# Designing a minibinder for a bacterial GYD domain-containing protein

Target sequence: MTTYIMLVSWTEAGIRNVRDSPKRLDAAKKSLAEMGGSFKEFYLTMGDCDMVAVCDAPDDAVAARFALQLGMGGNVRTKTLKAFPEAAYREIINSLG

Starting binder, 83 residues: GAEEELERFLEGLSERGLERFLRLLEDKIDEDDPAAYFDPEANRIYNRAQEIMRRMGLDLSEDDDNVRRLMRRVRRVLRRKRR

Backbone model:
Amino acid sequence: MTTYIMLVSWTEAGIRNVRDSPKRLDAAKKSLAEMGGSFKEFYLTMGDCDMVAVCDAPDDAVAARFALQLGMGGNVRTKTLKAFPEAAYREIINSLG
Amino acid sequence: GAEEELERFLEGLSERGLERFLRLLEDKIDEDDPAAYFDPEANRIYNRAQEIMRRMGLDLSEDDDNVRRLMRRVRRVLRRKRR
């Protein structure tokens, strides 16, 4: 299980229909769960993007498919970061010698 | 006008596309399981239909009656394609 941080912005269509956003989020949560992942955190944000979600997925291919399917609906654009939780971060730093 | 544009748009959709779109519209007003809201094709159809509906003064996000009006049109087109 791998952690991903998704930086999400509404497209013009997405913001014009923003009242549908909570239902779109609920559907996205259900779909990721069916792929073996989960949403860990979700935030409406102000700034460089509109929403941030912390998600788990079994592997990079599942994460990529989920992100593509989100974008294909035409309501959001995503930037996805593969993330290393603190324990893994410490292991990586320790491995530098 | 925009009403004729909407009819042409719906008539240009496949039977499968209309069925998936109808499920999304049903999920919008029944507040049941929102699974159809993740369907990329249904969402693209919805967004295009909403653009046209807005030009008719019938914004789908503001009034469920506008959604029901559109559902009736979709059902009529679907019935014609099934003949």

The site on the GYD domain-containing protein is mostly helical. It combines a polar stretch (target R16, N17, R19, D20, K23 and R24) with a largely nonpolar patch (target A27, A28, F66 and L70). The binder meets it with helix 2, helix 3 and the loop between them. Below, residues belong to the binder unless marked as the target's.

All structures and binding outcomes here are computed, and none has been measured. Each variant is made from the incumbent, the best design so far.

1. Does F38Y make the binder less sticky toward the target? Prediction: Yes, far less sticky. In the loop, F38 rests against target A27, A28, S31, F66, Q69 and L70. With tyrosine, the binder cannot be placed reliably, perhaps because this greasy patch accommodates a hydroxyl poorly.

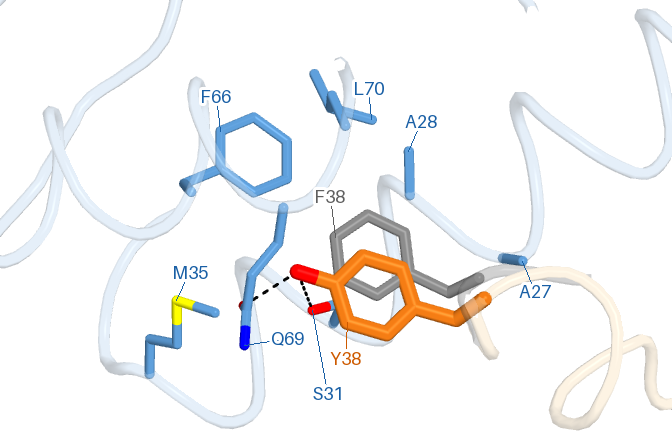
F38Y beside target A27, S31, F66 and L70, with the old side chain gray, the new one orange and target residues blue. In every panel, a dashed line is a polar contact in that particular model; the discussion ignores those that don't recur across predictions.

2. Is P40N a downgrade from the incumbent? Prediction: Yes, a downgrade. P40, in helix 3, touches target M72, while the asparagine variant has no dependable docking arrangement. Proline's rigidity or its nonpolar ring may matter here.

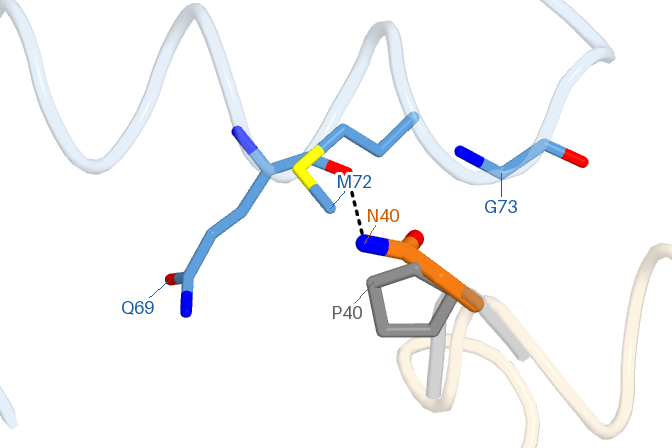
P40N near target Q69, M72 and G73.

3. How does Q50N rate as a change to binding? Prediction: Beneficial, most likely. Both amides hydrogen-bond from helix 3 to target N17. Elsewhere, A35 gains contact with target K30, and R54 loses its bond to the backbone of target R16. The shorter side chain may hold its bond with less flexibility, though the contacts offer no clear explanation. Q50N is carried forward.

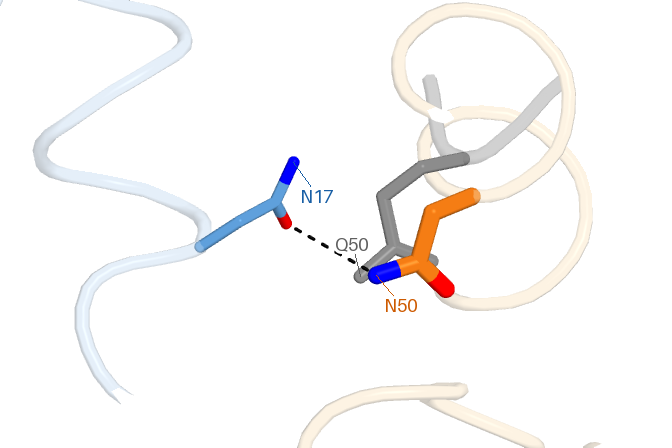
Q50N beside target N17.

4. Would Y37I make the binder better? Prediction: Probably, yes. The loop tyrosine lies against target D20, K23 and R24, whereas isoleucine meets target R24 and A27. Nearby, P34 and the backbone of E31 engage target K30 in place of D33 and A35. A wholly nonpolar side chain may suit this spot, although the neighboring changes could also contribute. Y37I joins the incumbent.

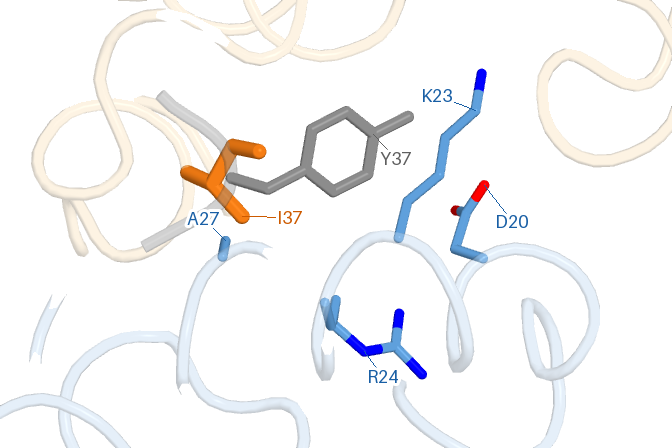
Y37I with target D20, K23, R24 and A27.

5. With I37F and S61Q together, does the binder become less sticky? Prediction: No, it becomes much stickier. F37 covers target D20, K23 and R24, as tyrosine does, but without a hydroxyl. In a later loop, S61 simply touches target R19, while Q61 hydrogen-bonds to the backbone of target R16, V18 and R19. The backbones of D27 and D30 also gain bonds to target K23, and D33 regains a salt bridge with target K30. Neither mutation can be credited alone, and both are kept.

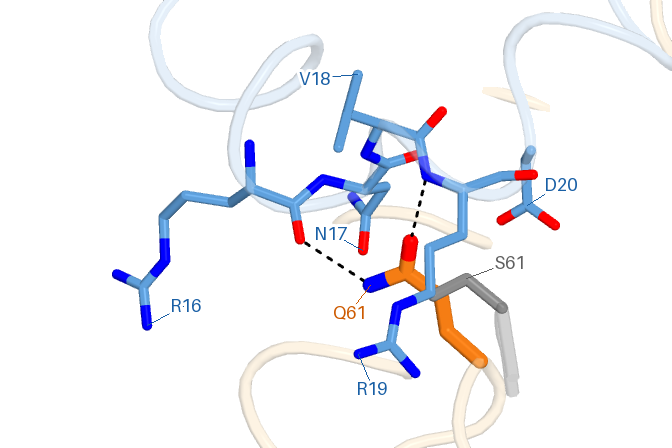
S61Q alongside target R16 through D20.

6. Should Q61Y with E62D be considered a downgrade? Prediction: Yes, a large one. Tyrosine still touches target R19 but loses glutamine's backbone bonds. Its loop neighbor E62 has no lasting target contact, and D62 only grazes target R19. The lost bonds are a plausible cause, though the two mutations are not separated.

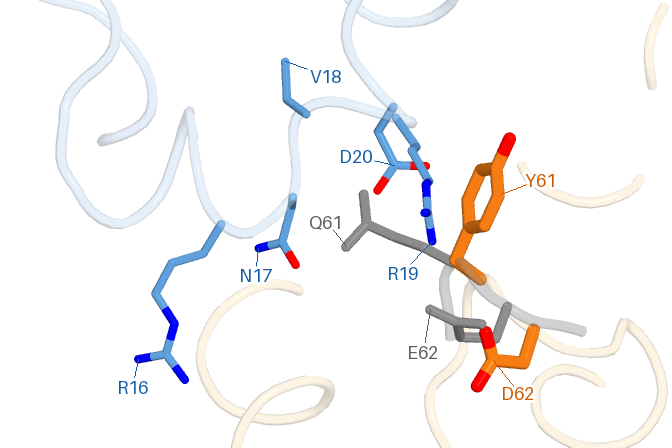
Q61Y and E62D alongside target R16 through D20.

7. How does D27K rate for binding? Prediction: Very harmful, most likely. D27, in helix 2, bonds through its backbone to target K23. Lysine scarcely reaches that residue, and D30 loses its bond to it too. Swapping a negative charge for a positive one may repel the target lysine.

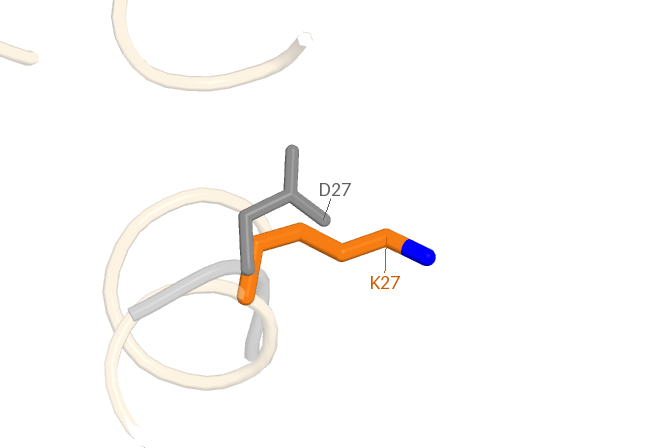
D27K, with no target residue close enough to draw.

8. Would F38V improve the binder? Prediction: Probably not; it looks worse. Of phenylalanine's partners, valine keeps only target S31, presumably being too short to reach target F66 and L70. Together with F38Y, this suggests that the patch prefers a large, fully nonpolar side chain.

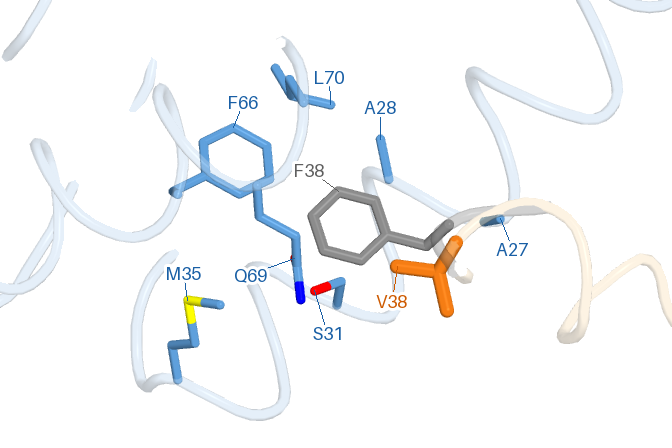
F38V with target A27, S31, F66 and L70.

9. Does D33Y weaken the binder's grip? Prediction: Yes, it is less sticky. This loop position trades its salt bridge with target K30 for packing against target D26 and K30 and a hydrogen bond to the latter's backbone. The charge pair seems to be worth more than the added surface.

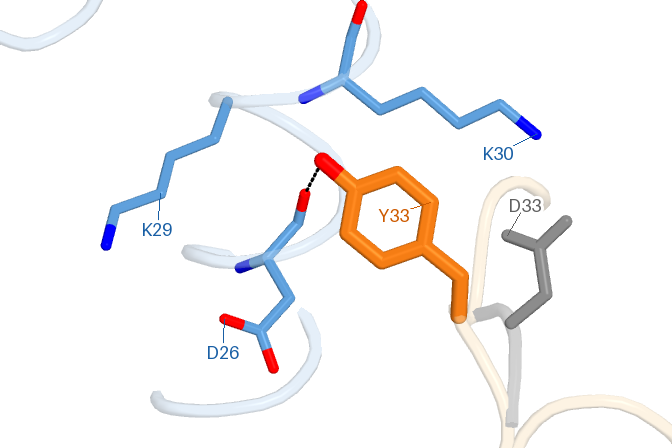
D33Y near target D26, K29 and K30.

10. Is F37D with Q61T a step down from the incumbent? Prediction: Yes, a steep one. Aspartate gives up the ring's contacts and touches only target A27. Threonine lies against target N17, R19 and D20 without glutamine's backbone bonds. K28 also loses its salt bridge with target D20, and D27 and D30 their bonds to target K23. Either mutation, or both, could be responsible.

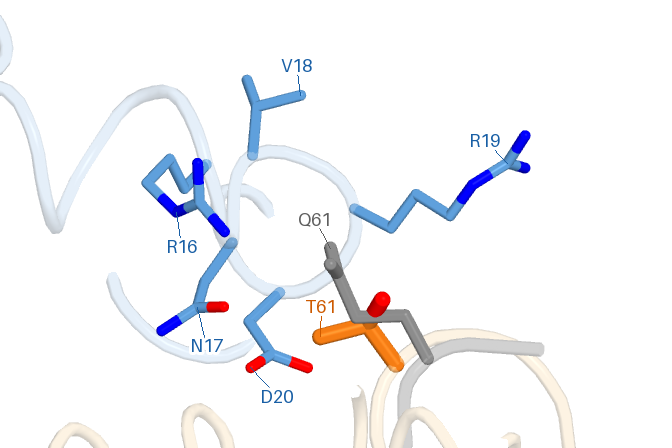
Q61T alongside target R16 through D20.

11. How should R44N be rated? Prediction: Neutral, most likely. Both residues hydrogen-bond from helix 3 to the backbone of target M72. Arginine's additional contact with target G73 disappears, apparently at little cost. The incumbent keeps R44.

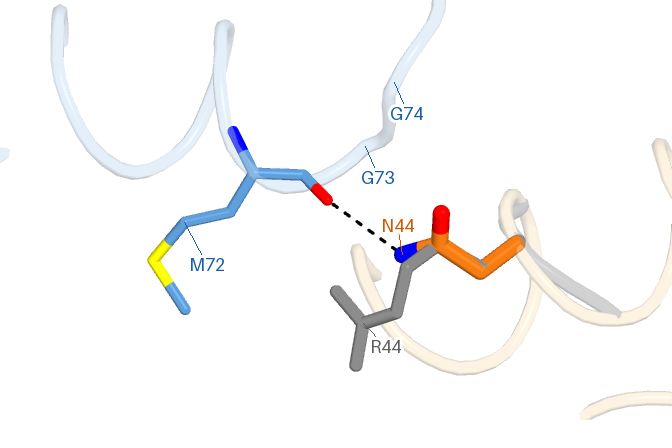
R44N near target M72, G73 and G74.

12. Would P34R make a better binder? Prediction: Probably not; it looks worse. The loop proline sits against target K23 and D26. Arginine keeps both contacts and forms a salt bridge with target D26, but brings positive charge near target K23, while D33 loses its bridge to target K30. Those costs, or a looser loop, may outweigh the new pairing.

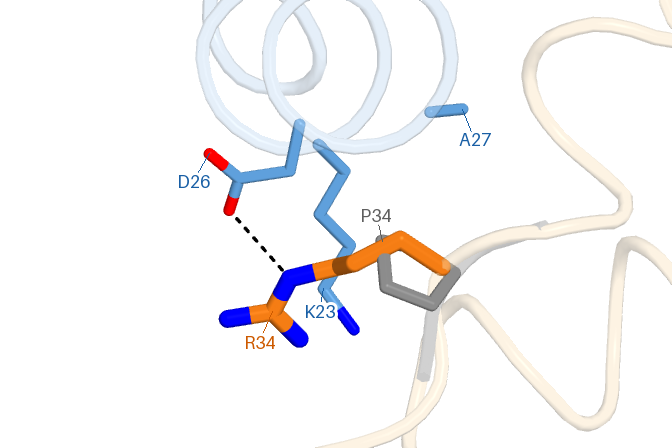
P34R with target K23, D26 and A27.

13. Is the A35W variant less sticky toward the target? Prediction: Yes, less sticky. Alanine just brushes target A27 and K30, whereas tryptophan reaches target S31 and E34. However, D30 and P34 lose their hold on target K23, and D33 its salt bridge. The bulky ring may displace the rest of the loop.

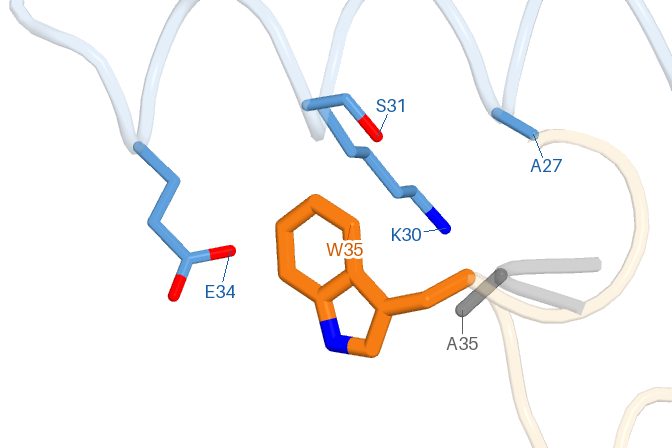
A35W with target A27, K30, S31 and E34.

14. Does F37V count as a downgrade? Prediction: Yes, a severe one. No trustworthy bound arrangement emerges, so valine's contacts are unknown. It may be too small to replace the ring across target D20, K23 and R24, even though the slightly larger isoleucine is favored over tyrosine in an earlier design.

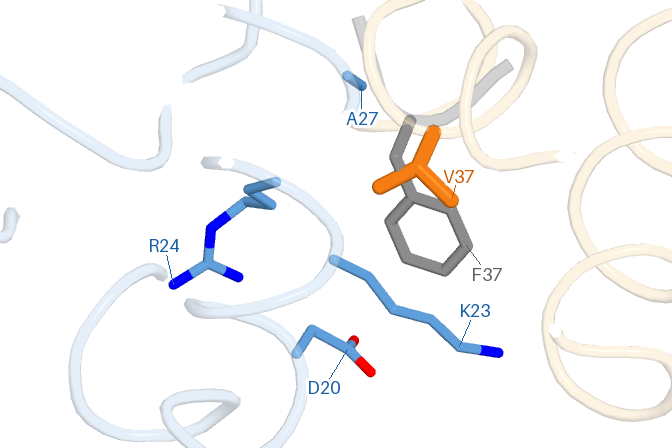
F37V with target D20, K23, R24 and A27.

15. How does F37R rate as a modification? Prediction: Very harmful, most likely. The binder's placement is again uncertain. Arginine has ample length, but its charge would plausibly be unwelcome beside target K23 and R24, where the neutral ring sits.

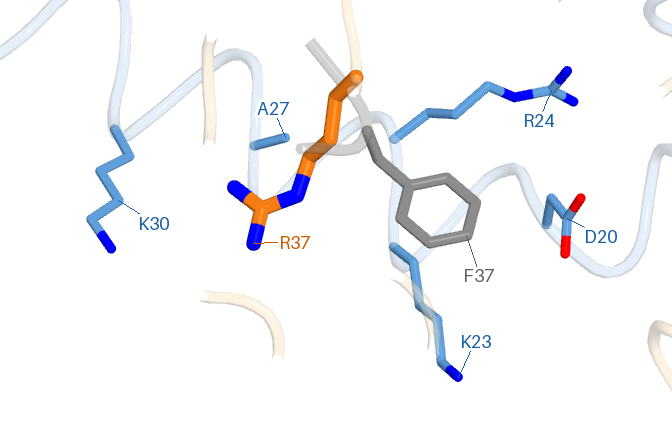
F37R with target D20, K23, R24, A27 and K30.

16. Would P34W with Q61W make the binder better? Prediction: Probably not; it looks far worse. W34 keeps proline's partners, target K23 and D26, while W61 holds on to target R19 alone. The bond from D30 to target K23 and the bridge from D33 to target K30 also vanish. Bulk may disturb both loops, but the effects cannot be told apart.

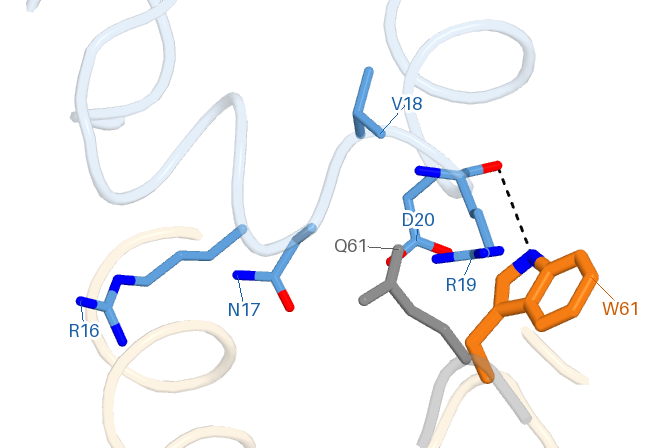
Q61W alongside target R16 through D20.

The best design overall is variant 5, which carries Y37F, Q50N and S61Q and is predicted to bind far better than the starting binder.

Final sequence: GAEEELERFLEGLSERGLERFLRLLEDKIDEDDPAAFFDPEANRIYNRANEIMRRMGLDLQEDDDNVRRLMRRVRRVLRRKRR

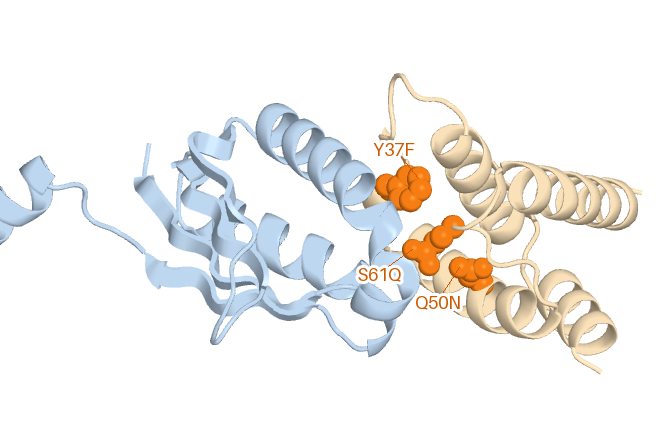
The final complex, with the target pale blue, the binder pale orange and the side chains changed by Y37F, Q50N and S61Q as orange spheres.

For this target, the predictions favor two sizable nonpolar side chains in the loop after helix 2. F38 covers the patch around target F66 and L70, where tyrosine and valine both fare worse. F37 lies across target D20, K23 and R24, where small or charged replacements look unsuitable. The ring's advantage over isoleucine is never tested alone.

Around them, the predictions favor well-placed polar groups: D27 near target K23, D33 paired with target K30, and the short amide of N50 at target N17. Q61 bonds to the target backbone, although every change there comes with a second mutation. N43, Y46 and N47 supply further modelled hydrogen bonds but are untested, and position 44 accepts arginine or asparagine.

Finally, the predictions favor keeping P34 and P40, and avoiding both positive charge near target K23 and bulky rings at positions 33 and 35, which add contacts at the expense of existing polar bonds.